Researcher: A phenylalanine sits on a loop beside a helix in this site on adipocyte fatty acid-binding protein from the gentoo penguin, Pygoscelis papua. What does a nanobody need to fit there?

The target sequence is: MCDQFVGTWKFLSSENFEDYMKELGVGFATRKMAGVAKPNVTISINGDVITIKTESTFKNTEVSFRLGEEFDETTADDRKTKNVITLDNGILNQVQKWDGKETVIKRKVMDGNLVVECTMNTVTSKRVYERA

The starting nanobody is: EVQLVESGGGLVKPGGSLRLSCAASGFTGDKDIMAWFRQAPGKEREFVSAIRKGIPEFYADSVKGRFTISRDNAKNSLYLQMNSLRAEDTAVYYCARIGIHSEQPSFSDFIYWGQGTLVTVSS

In silico complex, binder last:
Amino acid sequence: MCDQFVGTWKFLSSENFEDYMKELGVGFATRKMAGVAKPNVTISINGDVITIKTESTFKNTEVSFRLGEEFDETTADDRKTKNVITLDNGILNQVQKWDGKETVIKRKVMDGNLVVECTMNTVTSKRVYERA
Amino acid sequence: EVQLVESGGGLVKPGGSLRLSCAASGFTGDKDIMAWFRQAPGKEREFVSAIRKGIPEFYADSVKGRFTISRDNAKNSLYLQMNSLRAEDTAVYYCARIGIHSEQPSFSDFIYWGQGTLVTVSS
Repeated sequence: MCDQFVGTWKFLSSENFEDYMKELGVGFATRKMAGVAKPNVTISINGDVITIKTESTFKNTEVSFRLGEEFDETTADDRKTKNVITLDNGILNQVQKWDGKETVIKRKVMDGNLVVECTMNTVTSKRVYERA
Repeated sequence: EVQLVESGGGLVKPGGSLRLSCAASGFTGDKDIMAWFRQAPGKEREFVSAIRKGIPEFYADSVKGRFTISRDNAKNSLYLQMNSLRAEDTAVYYCARIGIHSEQPSFSDFIYWGQGTLVTVSS
């Protein structure tokens, strides 16, 4: 059930995001600029299509997808990736692949907050958003 | 050849102002990000401010409201107006031009750095 994700989420906190970006291979200047950004995340559902929009002064991104169907995304750091997002026990689980590599992005609602955990290899970042 | 040359650094008392300049040459695109970074002794180089055509200027929280970035495209120059300076603003300030590549397989940014200009804020 994805209804719990719907709404606008305001950036609250971040842990280990610099190291996660470094593990992705994101360049120094991009990591430093992205690290100071405080994005809003807006999630909406129209029929079976889920849209996740991330907005900040650094960069805006938007993806629309159906669960279980592969889609393309050019990330904020300009990777051209293939993605599948599934819903497992209330967690939106995104597997993102490029150049033989993968990162996993998990989104869950905990205690009224949107928690986004990103893992590349052994490096995990946690970013928390509160309902706007 | 791509060159970035900073100027305008110096010694200033707390509460004072300085204006940094960066003369850029050898660049032909207008989509790249122009930015100021700074590096205090013993610290990692940190982001200060950035500007790109069509995107609002943005600032690190520590300088927002005190520093203003601007660009003169005709002179191919970048500026940083620094007001209400504090001791923690003491650093070498670097001008940077940042190209973001989208071509496979490289996703790393492409950075040209200037040589830096020293700003010392001290009583």

Modeller: The structures, and each verdict on whether a swap helps, hurts or leaves binding alone, are computed rather than measured. Numbering is sequential along each chain, with no antibody scheme.

That phenylalanine is target Phe58. The binder's own Phe58, in CDR2, lies against it and target Thr57, Met33 and Val36. Binder framework aromatics cover the helix, and CDR3's Asp109 hydrogen-bonds to target Thr30. Each candidate is compared with the parent, the best design so far.

Researcher: What does His101 to Tyr do in CDR3?

Modeller: Predicted affinity is about the same, so the parent stays. The histidine only grazes target Asp78 and the tyrosine finds no lasting partner, suggesting little depends on this side chain.

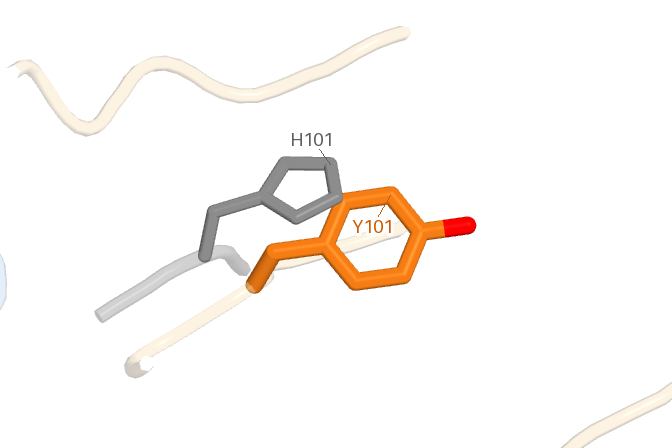
His101 to Tyr, with the old side chain gray and the new orange; target residues, blue in close-ups, are too distant to appear. Dashes in these pictures mark polar contacts in a single prediction; the discussion ignores those that don't recur across predictions.

Researcher: And Phe58 to Gln, Ile100 to Arg, His101 to Tyr and Ile111 to Met together?

Modeller: Predicted affinity is far lower. In the parent, binder Phe58 covers the hydrophobic patch and Ile111 touches target Ala29. Polar glutamine may suit that patch poorly, but this candidate cannot be placed reliably, and no single swap can be blamed.

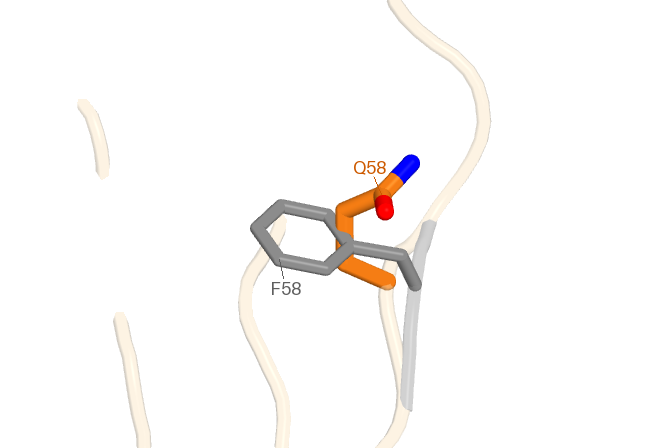
Phe58 to Gln, with the old binder laid onto the new pose and no target residue near enough to draw.

Researcher: What about Pro56 to Asn, Glu57 to Thr and Phe58 to Leu in CDR2, with Ser108 to Tyr in CDR3?

Modeller: This candidate has higher predicted affinity and becomes the parent. Binder positions 56 and 57, previously without steady contacts, both hydrogen-bond to target Thr57, and Asn56 also rests against target Phe58. Leu58 keeps target Met33, Val36 and Phe58, trading Thr57 for Ala37, while Tyr108 has no stable partner. Adding polar bonds beside a hydrophobic contact plausibly helps, though the swaps are not separated.

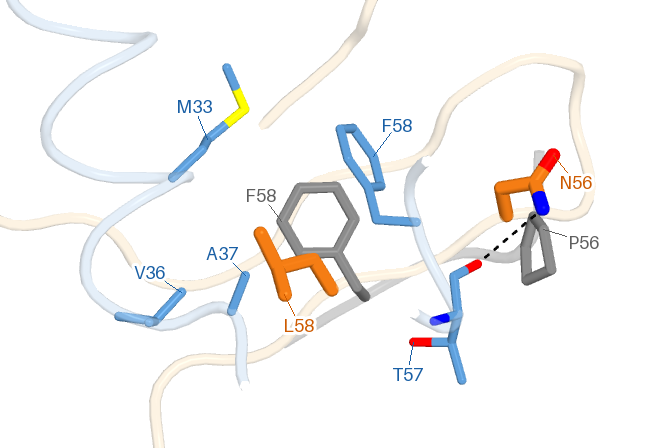
Phe58 to Leu and Pro56 to Asn, with target Met33, Val36, Ala37, Thr57 and Phe58.

Researcher: How does Phe107 to Lys fare in CDR3?

Modeller: It leaves predicted affinity essentially unchanged and is not kept. Lysine's long chain lies along target Asp78, Arg79 and Trp98, as the ring does, and adds a salt bridge to Asp99. Such bridges often barely repay the cost of shedding water.

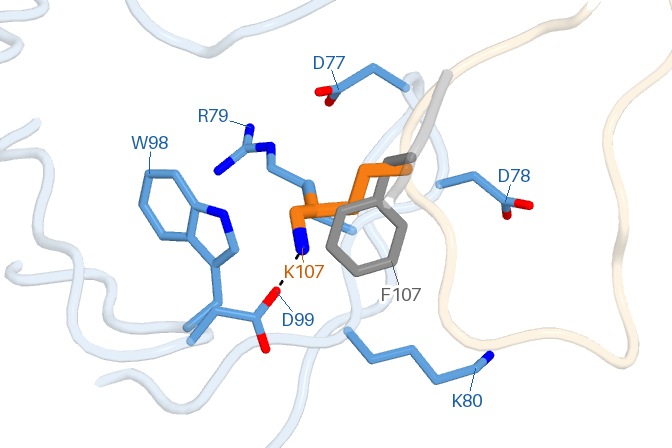
Phe107 to Lys, with target Asp78, Arg79, Trp98 and Asp99.

Researcher: And Phe107 to His?

Modeller: Again predicted affinity holds level, and the parent stays. Histidine retains target Arg79 and Trp98, gives up Asp78, touches Gly25 and bonds to the Leu24 backbone. The position seems tolerant of varied chemistry.

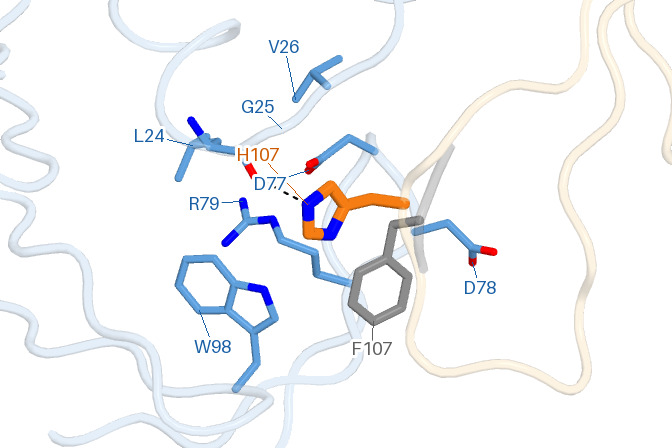
Phe107 to His, with target Leu24, Gly25, Arg79 and Trp98.

Researcher: What follows from Pro105 to Arg with Asp109 to Tyr, both in CDR3?

Modeller: There is no real change in predicted affinity, so neither is kept. Position 105 only brushes target Asp99 either way. Tyr109 loses aspartate's hydrogen bonds to target Ala29 and Thr30, but lies against Val26, Gly27 and Thr30 and bonds to the Asp77 backbone, which may compensate.

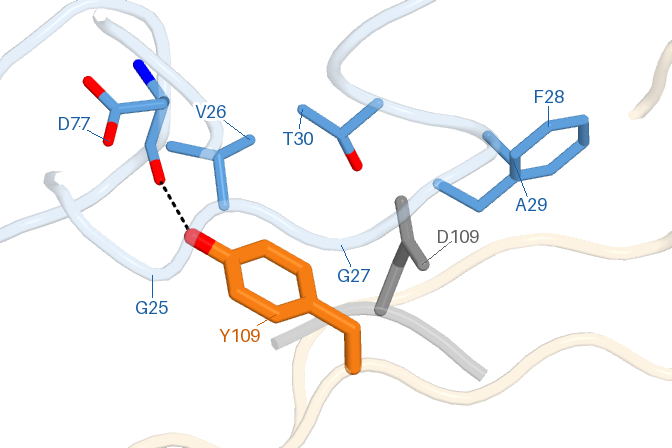
Asp109 to Tyr, with target Val26, Gly27, Ala29, Thr30 and Asp77.

Researcher: Take Arg52 to Ser in CDR2, with Ile98 to Thr, Pro105 to Gly and Ile111 to Ala in CDR3.

Modeller: Predicted affinity roughly matches the parent, which stays. Position 52 nearly lets go of target Phe58, and the isoleucines' contacts with target Phe28, Ala29 and Met33 vanish. New hydrogen bonds, from binder Asn56 to the target Phe58 backbone and from binder His101 to target Asp78, may offset any cost.

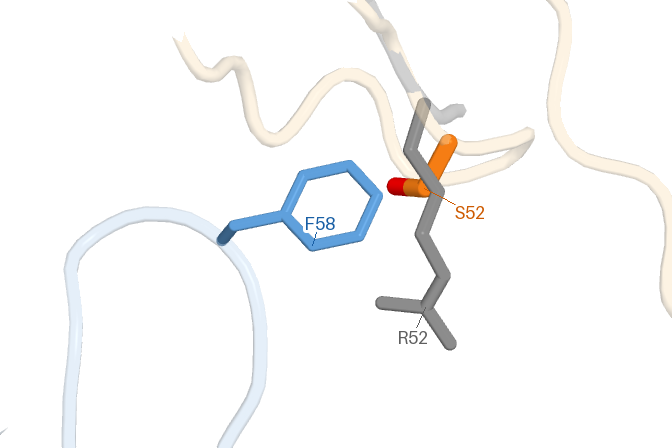
Arg52 to Ser, beside target Phe58.

Researcher: What about Asn56 to Leu with Asp109 to Met?

Modeller: Predicted affinity is lower. Both new side chains still touch the target, but the hydrogen bonds from these positions to target Thr57, Ala29 and Thr30 disappear, and the binder shifts. Greasy contact apparently fails to replace them at one or both positions.

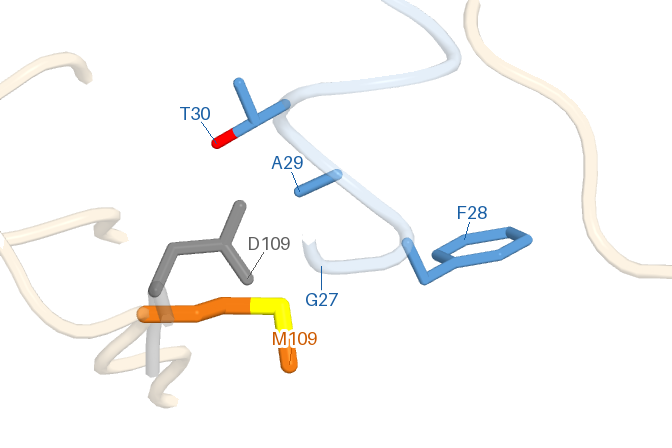
Asp109 to Met, with target Gly27, Phe28, Ala29 and Thr30.

Researcher: And Asn56 to Thr with Asp109 to Asn?

Modeller: This pair also lowers predicted affinity. Thr56 touches target Phe58 without bonding to the loop backbone. Asn109 keeps a bond to target Thr30 but loses those to the helix backbone. Since tyrosine is tolerated at 109, losing Asn56 may be the shared problem, though neither candidate isolates it.

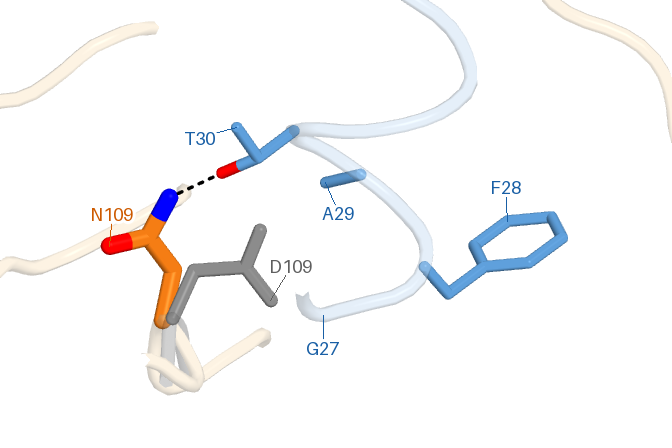
Asp109 to Asn, beside target Gly27, Phe28, Ala29 and Thr30.

Researcher: How do Arg52 to Ser and Leu58 to Ile do?

Modeller: They give lower predicted affinity. Ser52 still meets target Phe58, but Ile58 loses target Met33 and Ala37, and binder Asp61 loses its salt bridge to target Lys38. Isoleucine branches nearer the backbone than leucine and may fit this patch less well.

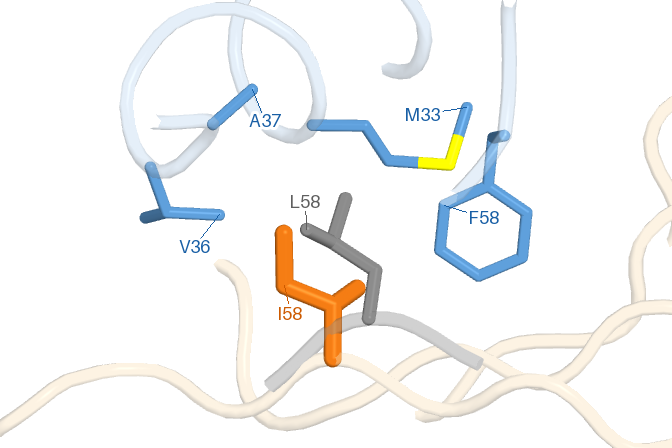
Leu58 to Ile, with target Met33, Val36, Ala37 and Phe58.

Researcher: Consider Arg52 to Met, Leu58 to Met, Ile100 to His and Asp109 to Tyr.

Modeller: Predicted affinity hardly moves, and the parent stays. In a shifted pose, Met52 holds target Phe58, while Met58 keeps leucine's partners and adds target Thr57. His100 loses target Asp78, and Tyr109 only leans on target Thr30. A flexible hydrophobic chain appears acceptable at 58.

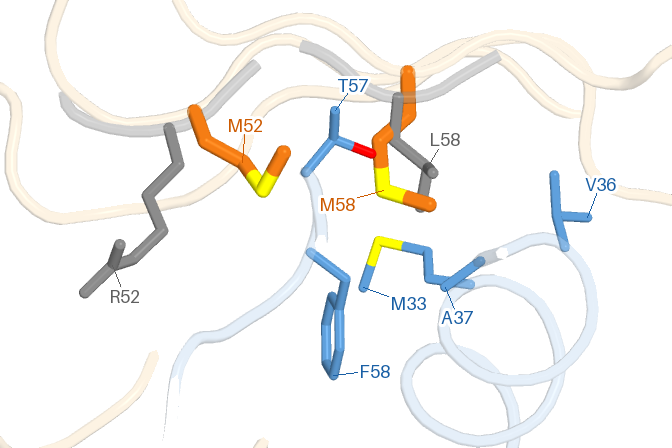
Leu58 to Met and Arg52 to Met, with target Met33, Val36, Ala37, Thr57 and Phe58.

Researcher: What of Leu58 to Ile with Ile111 to Ala?

Modeller: Here predicted affinity is lower. The binder shifts, Ile58 loses target Met33 and Phe58, and Ala111 gives up target Phe28 and scarcely reaches Ala29. Both candidates with Ile58 fall short, which points to its shape, although each carries another swap.

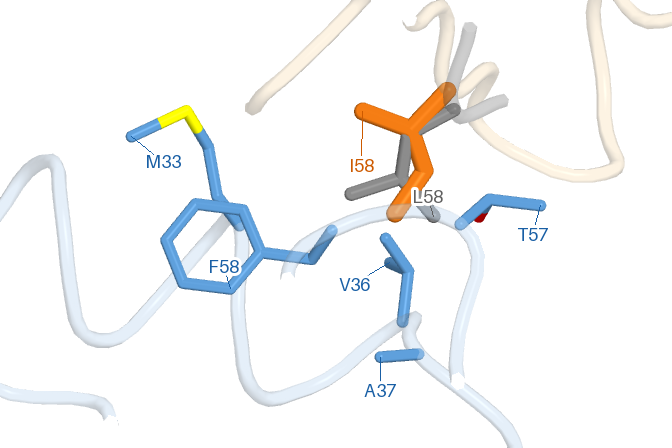
Leu58 to Ile, beside target Met33, Val36, Ala37, Thr57 and Phe58.

Researcher: And Arg52 to Asn with Ile55 to Gly, in CDR2?

Modeller: Predicted affinity is slightly higher, making this the parent. Asn52 touches target Phe58 as arginine does, and neither residue at 55 has a steady partner. Some contacts elsewhere are lost, so contacts do not explain the gain. Glycine might let the loop bend more easily.

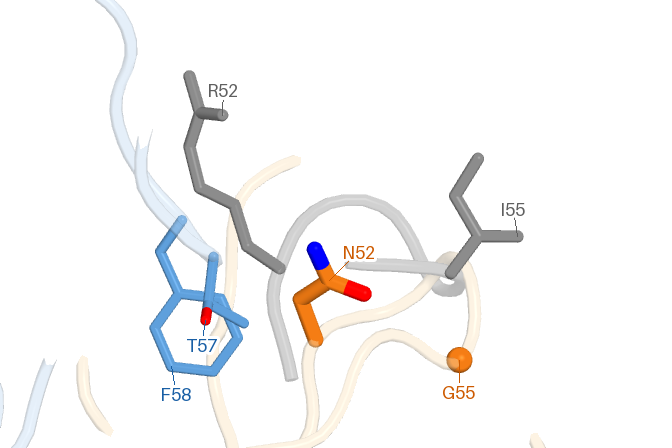
Arg52 to Asn and Ile55 to Gly, with target Thr57 and Phe58.

Researcher: What happens with Asn52 to Phe, Leu58 to Tyr, Tyr59 to Trp and Asp109 to Thr?

Modeller: Predicted affinity ends up far lower. No trustworthy pose emerges, so the new contacts are unknown. Larger rings in CDR2 could crowd target Met33, Val36 and Phe58, and the aspartate that bonds to target Thr30 is gone too.

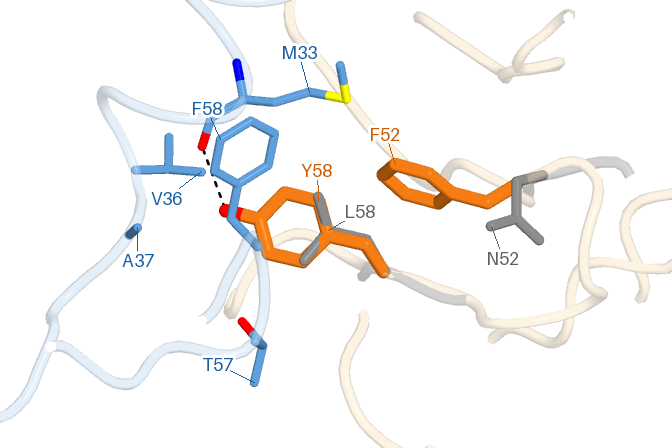
Leu58 to Tyr and Asn52 to Phe, with the old binder laid onto the new pose beside target Met33, Val36 and Phe58.

Researcher: What does Ile98 to Thr do alone?

Modeller: Predicted affinity is higher, and the swap is carried forward. Isoleucine touches target Ala29 and Met33, whereas threonine has no steady contact. In the framework, binder Phe37 releases target Phe28 and Lys32, binder Glu44 and Arg45 meet Phe28, and Glu44 forms a salt bridge with Lys32. The benefit may therefore be indirect, and companion swaps may mask it in the earlier combination.

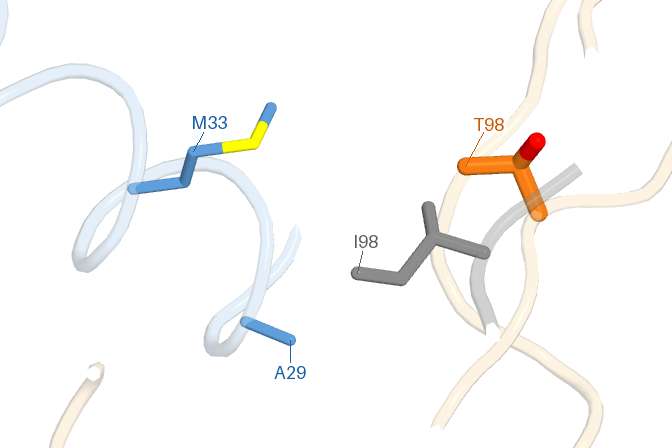
Ile98 to Thr, with target Ala29 and Met33.

Researcher: And Tyr108 to Gly?

Modeller: Predicted affinity is slightly lower, so tyrosine stays. It only skims target Thr30 and Asp78, and glycine still skims Thr30 while its neighbours gain contacts. The contacts offer no clear cause; a floppier CDR3 is one possibility.

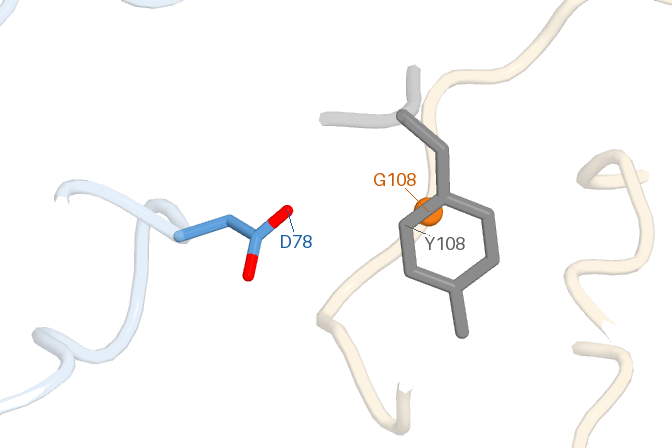
Tyr108 to Gly, beside target Asp78.

Researcher: Which design comes out best overall?

Modeller: The one that acquires Asn52, Gly55, Asn56, Thr57, Leu58, Thr98 and Tyr108. Its predicted affinity is far higher than the starting design's, with moderate confidence in the modelled interface.

Its sequence is: EVQLVESGGGLVKPGGSLRLSCAASGFTGDKDIMAWFRQAPGKEREFVSAINKGGNTLYADSVKGRFTISRDNAKNSLYLQMNSLRAEDTAVYYCARTGIHSEQPSFYDFIYWGQGTLVTVSS

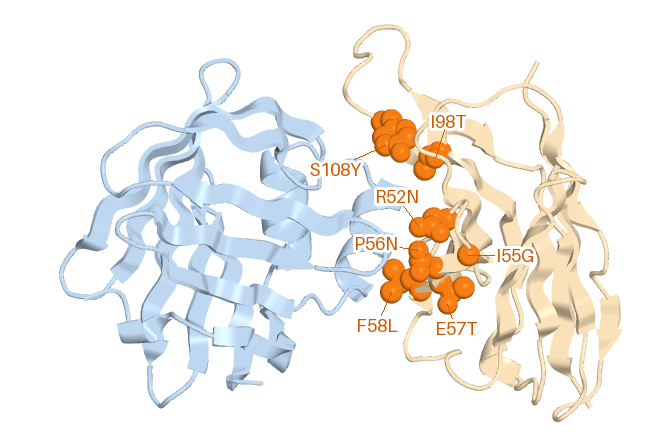
The whole final complex, with the target pale blue, the binder pale orange and side chains that differ from the start as orange spheres.

Researcher: So what does this target want from a binder?

Modeller: The predictions favor hydrophobic cover over its helix and loop, edged with polar bonds. Binder Ile33, Phe47, Leu58 and Phe110 between them cover target Ala29, Met33, Val36 and Phe58. Around them, binder Glu44, Asp61 and Lys31 pair with target Lys32, Lys38 and Asp78 respectively, though no swap tests those charges.

On the binder, they favor leucine at 58, with methionine tolerated, asparagine at 56 and the small polar threonine at 98. Asn52 with Gly55 adds a little. Aspartate at 109 supplies hydrogen bonds to target Thr30, although tyrosine can stand in, and 107 accepts varied side chains.

With the caution that these swaps come in combinations, the predictions argue against isoleucine or glutamine at 58, against loading CDR2 with large aromatics, and against replacing Asn56 and Asp109 together.